User: The target is a DUF4878 domain-containing protein from Pirellulaceae, possibly just one domain: MWKIIGTLLSIGLGVAITYWEMVPQTHVPYDTWTMSEEEAYDVAEATLRYQFEQAEKIPQTKQKRWMVMTYGDLASAEFMTRFSDRKNLAIDYPENPKQAEQIALFVIERTKRIDDETMVVTASTVGADPKAVGPTLDDFVVVLTNGKWEVDPTRAVEP

The starting minibinder is: SVEEFLASIKNYDRDERIILKGRIAAYIFAYLKKLANPDKLSPEELEQVKKLLEVAKRIIKELEQ

Predicted complex (target, then binder):
């Protein structure tokens, strides 16, 4: 079992590096020609709120501290004020492995606009799914409904 | 190879670096979590995780230049 787990993590990093080099695509976190900074962080917030709702249903994850990264960096203090009602948010990187074990990481990697009312957010988590060996990557369809961006979990992202 | 990859990312623009940095940071976090319970790893697995963590840190350093 442990040999398989170690191998999967090694393959994951190698696949991530290989995939990054092999796929011809625009590597921008969000395109300022198609959305404002405000919109990019509004949909990031919507995605995180959806992920937090799912994480609260998992006892092992609910009891951890939750750390957020957005678009390549630790989420700013200003962005994190959107979640000021939560007391379980980590504000600094873990200093050692034991601290890291007690943290679930939520990463917003990139956002792409599909149309005026639809965006796709690419996000990953670490330690939020107790059965996952490494990072879990997902795409979320985020829809503008009555002036508010919300995840639509019933829609799948198609190439 | 890692060395070829490190060389290739020297030419990445700021936006490309931001996206890759986020993805590599998730792996750094995953490796740190594995090291929290080293007794659950064989000596070979422990050494491999340590090496991969150092590779990931090298990638982050290159991305921040």
């Amino acid at each position: 079992m442990w040999k398989i787990i170690g191998t999967l993590l090694s393959i994951g990093l190698g696949v991530a590096i290989t995939y990054w080099e092999m796929v011809p695509q625009t590597h921008v976190p969000y395109d300022t020609w198609t959305m404002s900074e405000e919109e990019a962080y509004d949909v990031a917030e919507a995605t995180l709120r959806y992920q937090f709702e799912q994480a609260e249903k998992i006892p092992q994850t609910k009891q951890k501290r939750w750390m957020v990264m957005t678009y390549g960096d630790l989420a700013s203090a200003e962005f994190m004020t959107r979640f000021s009602d939560r007391k379980n948010l980590a504000i600094d990187y873990p200093e050692n492995p034991k601290q890291a074990e007690q943290i679930a990481l939520f990463v917003i990697e990139r956002t792409k606009r599909i149309d005026d009312e639809t965006m796709v957010v690419t996000a990953s988590t670490v330690g939020a799914d107790p059965k996952a060996v490494g990072p879990t990557l997902d795409d979320f369809v985020v829809v503008l409904t009555n002036g508010k961006w919300e995840v639509d979990p019933t829609r799948a992202v198609e190439p | 190879s890692v060395e070829e990859f490190l060389a290739s990312i020297k030419n990445y623009d700021r936006d490309e670096r931001i996206i890759l940095k986020g993805r590599i940071a998730a792996y750094i976090f995953a490796y740190l979590k594995k090291l929290a319970n080293p007794d659950k790893l064989s000596p070979e697995e422990l050494e491999q995780v340590k090496k991969l963590l150092e590779v990931a840190k090298r990638i982050i350093k290159e991305l921040e230049q």

How does it sit?

Advisor: Structures and outcomes here all come from comparing computed models, not from measurement. The binder lays its second helix across the target's strands and loops, from Pro29 to Glu101. Its first and third helices touch the target's N-terminal region. Mutations always refer to the binder, and the baseline is the best design so far.

User: Would Ala36Phe with Gln48Asn improve it?

Advisor: Probably not; it looks worse. Ala36 rests against the target's Pro97 and Glu101, and Gln48 hydrogen-bonds to its Ser10. The variant cannot be placed reliably. The ring may be too bulky, or asparagine too short.

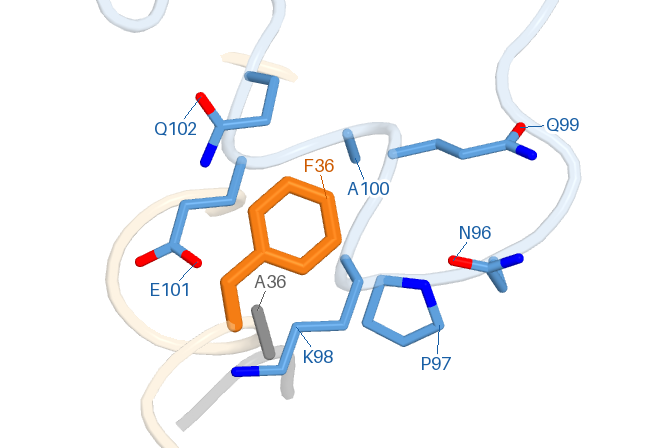
Ala36Phe near the target's Pro97 and Glu101, overlaid on the earlier pose, with the old side chain gray, the new orange and target residues blue. These views use one predicted model apiece and draw its polar contacts as dashes; the text follows the consensus of the predictions, so the two can differ.

User: I need something at least as good as the baseline. Does Tyr12Phe with Gly22Ser qualify?

Advisor: Yes, it is predicted to surpass it, and both mutations carry forward. Loop residue 12 loses its hydrogen bond to the target's Trp20 but stays against it. Gly22 only grazes the target, whereas serine hydrogen-bonds to the target's Gly72 backbone and meets Glu109. That plausibly helps, though neither mutation appears alone.

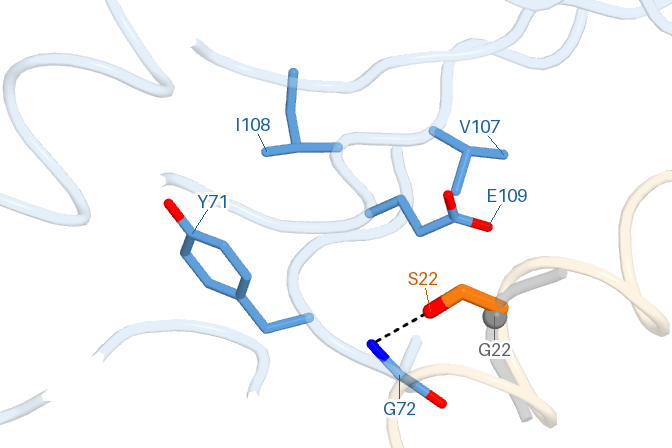
Gly22Ser beside the target's Gly72 and Glu109.

User: What is the net effect of Leu32Ala with Lys33Pro?

Advisor: A large predicted loss, with no reliable placement. Leu32 covers the target's Pro97 and Ala100, while Lys33 hydrogen-bonds to its backbone at Ala100, Glu101 and Ile103. Alanine offers less surface, and proline cannot donate those bonds and may kink the second helix.

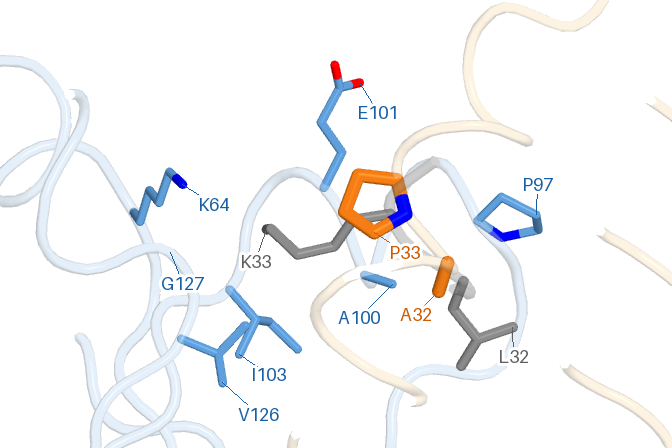
Leu32Ala and Lys33Pro near the target's Pro97, Ala100 and Ile103.

User: Would Glu16Val with Ala25Leu help?

Advisor: Probably not; it looks worse. Both sit in the second helix. Valine stays against the target's Trp20 but trades His27 for Gln25, and leucine touches its Met69 just as alanine does. These contacts give no clear explanation.

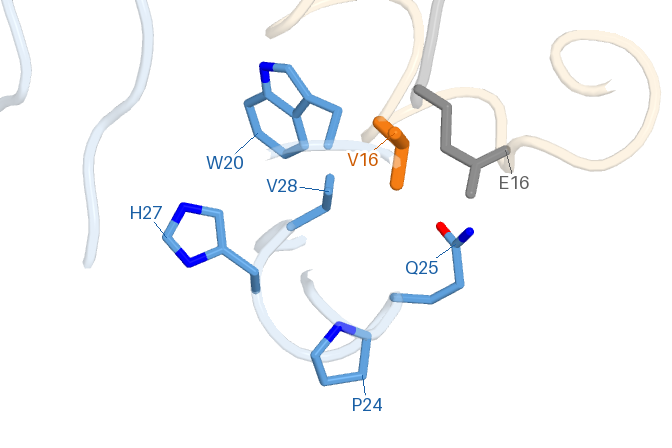
Glu16Val among the target's Trp20, Gln25 and His27.

User: Does Ile18Lys with Lys21Arg at least match the baseline?

Advisor: It is predicted to beat it, so both stay. Lys18 keeps the target's Pro29 and exchanges Tyr71 for Gly72. Arg21 retains the salt bridge to the target's Asp73 and adds a hydrogen bond to its Gly72 backbone. Arginine's multiple donors may suit this loop, but the binder also moves and sheds some contacts, so credit is uncertain.

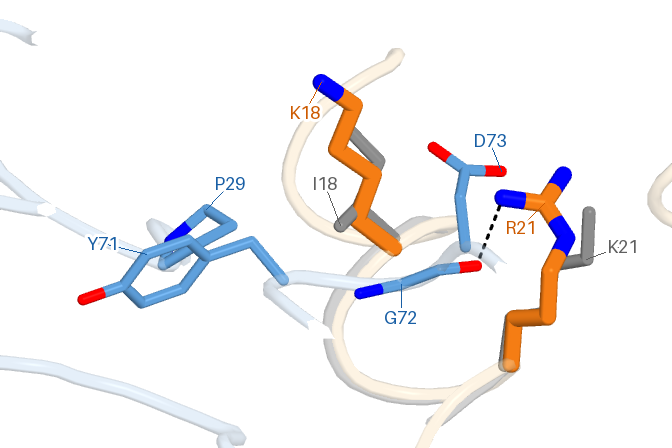
Ile18Lys and Lys21Arg by the target's Pro29, Gly72 and Asp73.

User: What do Asp15Glu and Lys33Tyr do overall?

Advisor: Predicted binding drops sharply, and the model cannot settle on an arrangement. Asp15, early in the second helix, lies against the target's Val28 and Pro29. Glutamate lengthens it, while tyrosine replaces the amine that bonds to the target's backbone.

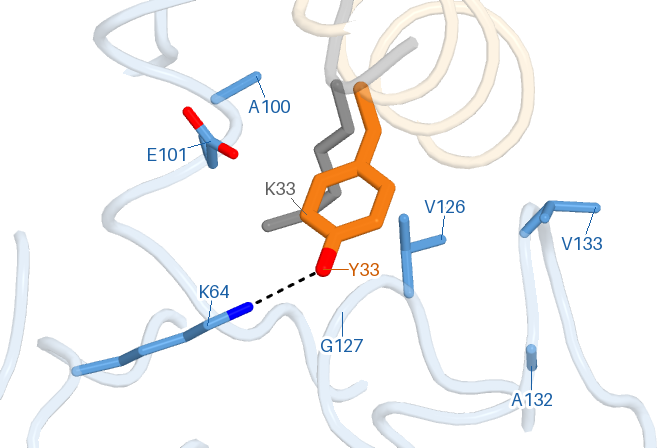
Lys33Tyr near the target's Lys64, Ala100 and Val126.

User: Would Lys33Tyr with Gln48Glu be an improvement?

Advisor: Probably not; it looks worse than the baseline. The binder repositions, and Tyr33 hydrogen-bonds to the target's Lys64 instead of the Ala100 and Ile103 backbone. Neither residue at 48 holds a lasting contact. Lysine's bonds therefore seem worth its proximity to another positive charge.

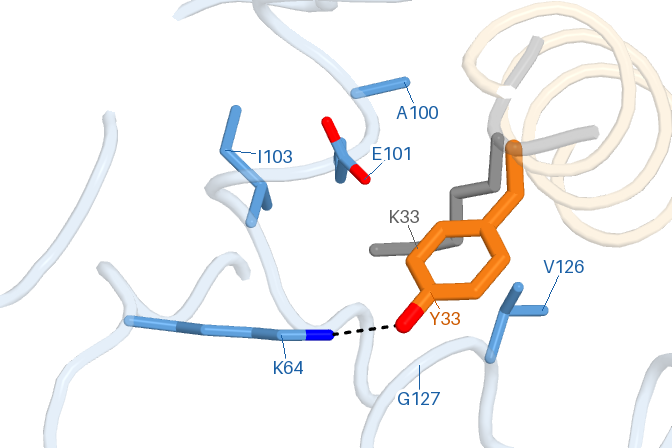
Lys33Tyr among the target's Lys64, Glu101 and Ile103.

User: Does Phe12Leu with Ala26Arg hold up against the baseline?

Advisor: No, it is predicted to fall far short, with no dependable pose. In the baseline, Phe12 now touches the target's Tyr19, and Ala26 sits against its Pro135. Arginine may not fit there, though losing the ring could also matter.

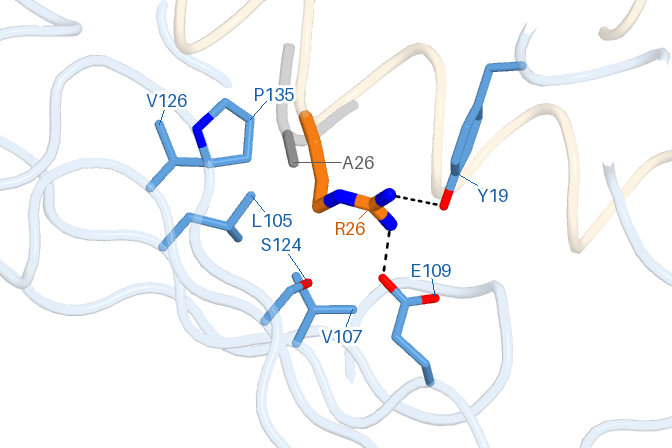
Ala26Arg near the target's Val107, Glu109 and Pro135.

User: What is the net result of Ser22Asp with Phe29Tyr?

Advisor: A large predicted loss, leaving the placement uncertain. Aspartate cannot donate serine's hydrogen bond and brings negative charge near the target's Glu109. Phe29 nestles among the target's Met67, Pro94, Ile103, Leu105 and Val126, a greasy pocket where a hydroxyl may be unwelcome.

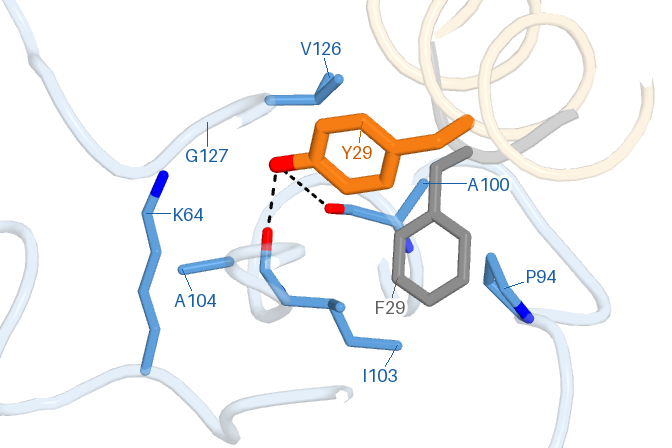
Phe29Tyr among the target's Pro94, Ile103 and Val126.

User: Would Arg21Phe with Leu52Lys make it better?

Advisor: Probably not; it looks much worse. Phenylalanine reaches the target's Met69 but forfeits the bonds to Gly72 and Asp73, and the binder shifts. Position 52, in the third helix, has no consistent target contact either way. The lost polar bonds are a likely cause, though lysine could also disturb the binder's fold.

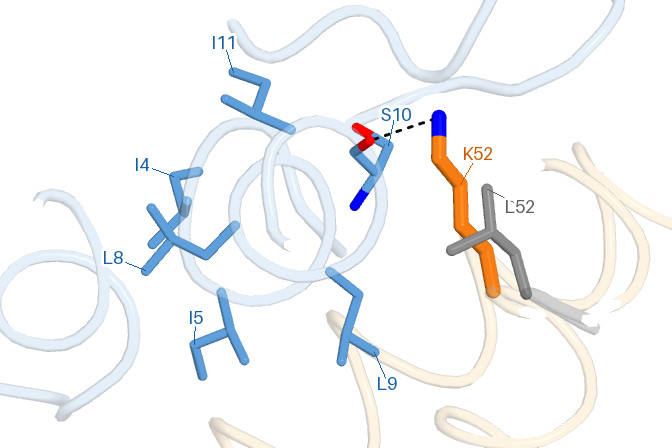
Leu52Lys with the target's Leu9 and Ser10.

User: Is Ser1Val with Asn37Glu at least as good as the baseline?

Advisor: No, it is predicted to fall short. Position 1 stays off the interface. Asn37, just past the second helix, hydrogen-bonds to the target's Glu101. Glutamate instead sets two negative charges close together, probably causing repulsion.

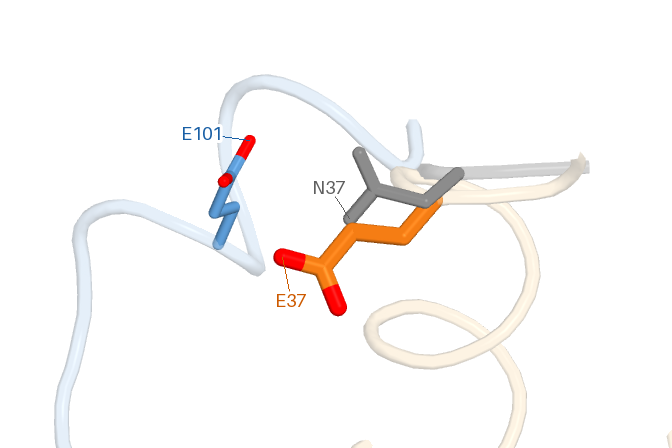
Asn37Glu beside the target's Glu101.

User: How does Ser1Arg with Glu45Val come out?

Advisor: As a net loss in predicted binding. Arg1 finds no partner, while Val45 in the third helix newly touches the target's Lys3 and Gly6. The binder moves and regains contacts with the target's Trp20 and His27, so the contacts leave this loss unexplained.

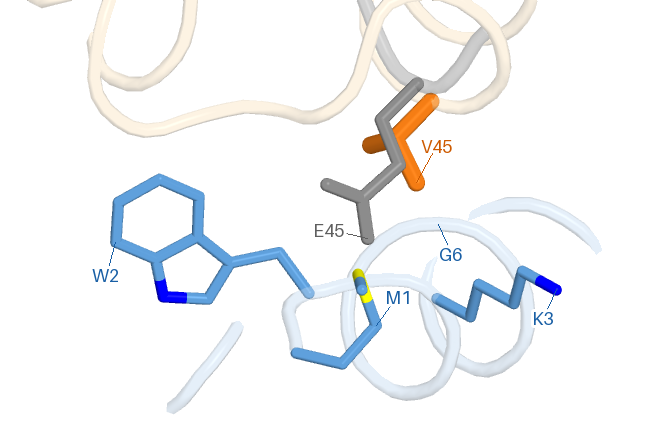
Glu45Val near the target's Lys3 and Gly6.

User: Would Ile19Glu with Lys33Gln improve things?

Advisor: Probably not; it looks worse. Glu19 gains the target's His27 and a salt bridge to Arg110, but abandons Val28 and Pro29. Gln33 keeps the backbone hydrogen bonds yet loses the target's Val126 and Gly127. The lost nonpolar contacts may outweigh the new charge pair.

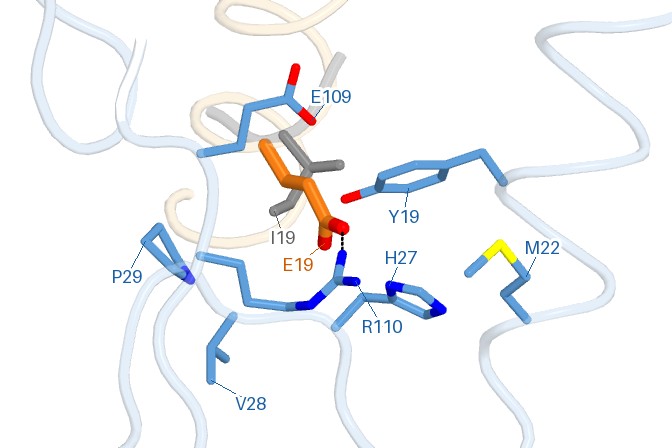
Ile19Glu among the target's His27, Pro29 and Arg110.

User: Does Phe12Trp with Ile24Leu reach the baseline?

Advisor: No, the prediction is far below it. Trp12 loses the target's Tyr19, and neither side chain at 24 engages the target. The binder shifts, parting Phe29 from the target's Met67 and Leu32 from its Pro97. Either mutation might alter how the helices sit together.

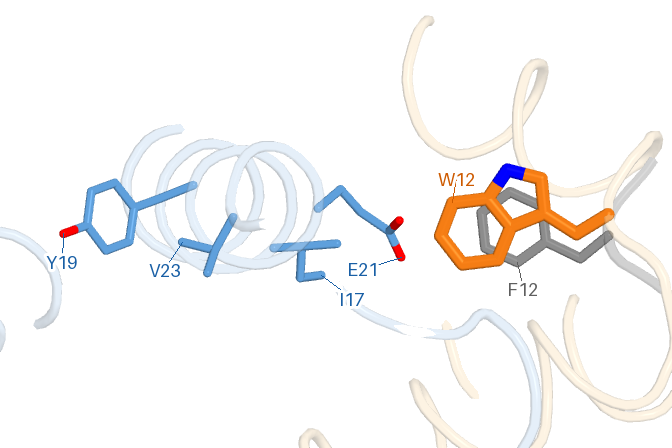
Phe12Trp with the target's Ile17 and Tyr19.

User: What is the net effect of Asn37Asp with Glu45His?

Advisor: Essentially none is predicted, so the baseline stands. Position 45 stays clear of the target. Asp37 loses the hydrogen bond to the target's Glu101, suggesting that bond is dispensable. Being shorter than glutamate, it may avoid the repulsion.

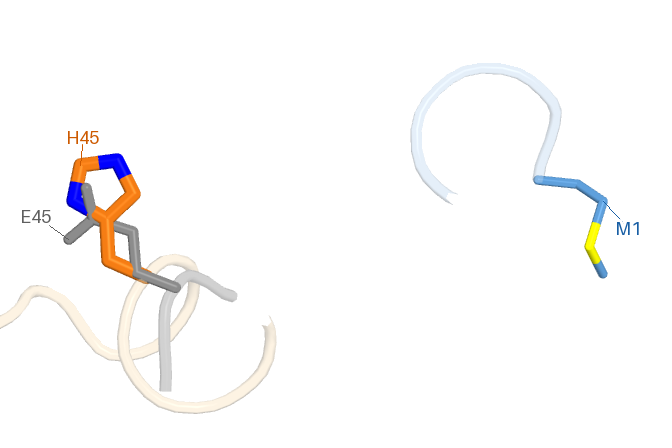
Glu45His with the target's Met1.

User: Would Ile19Leu with Phe29Leu make the binder better?

Advisor: Probably, yes, and both are kept. Leu19 holds the target's Val28 and Pro29 and adds His27. Leu29 gives up the target's Met67 and Ile103 but keeps Pro94, Leu105 and Val126, adding Ala100 and a backbone hydrogen bond with Tyr93. The binder's Ala25 and Ile28 also engage Tyr93. A smaller side chain may let the helix settle closer, though either mutation could be responsible.

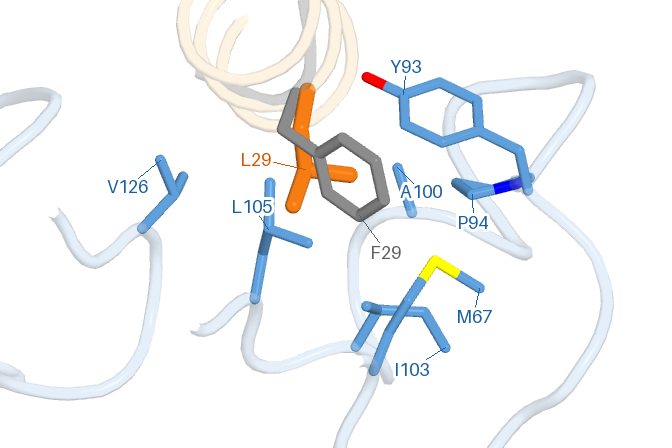
Phe29Leu among the target's Tyr93, Pro94, Leu105 and Val126.

User: Which design is best overall?

Advisor: The one combining Tyr12Phe, Ile18Lys, Ile19Leu, Lys21Arg, Gly22Ser and Phe29Leu, with a confidently modelled interface and far better predicted binding than the start: SVEEFLASIKNFDRDERKLLRSRIAAYILAYLKKLANPDKLSPEELEQVKKLLEVAKRIIKELEQ

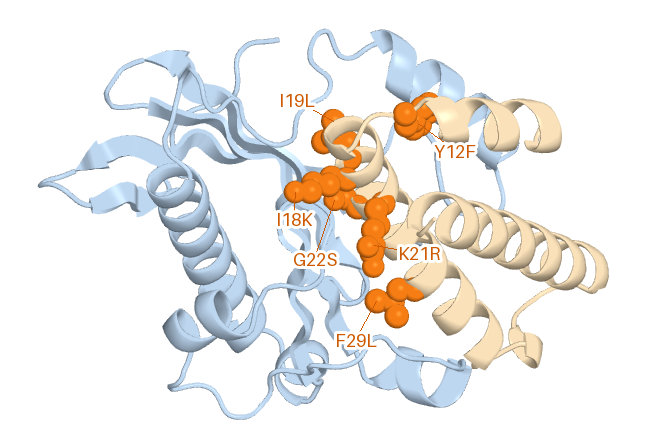
The final complex, with the target pale blue, the binder pale orange and the mutated side chains as orange spheres.

User: What does this target want from a binder?

Advisor: The predictions favor an interface carried by the second helix, although every round pairs two mutations, so individual preferences are inferences.

They favor nonpolar side chains at binder positions 19, 29 and 32: leucines against the target's His27 to Pro29 loop, its Leu105 and Val126 pocket, and its Pro97. Hydrogen-bond donors suit the rest, with Arg21 and Ser22 at the target's Gly72 and Asp73 loop, and Lys33 reaching the backbone around its Ala100. Small alanines fit at 25, 26 and 36.

The predictions discourage bulk at those alanines, a hydroxyl at 29, replacing Arg21 or Lys33, and acidic residues at 19 or 22. They also disfavor glutamate at 37, facing the target's Glu101, and leucine or tryptophan in place of Phe12.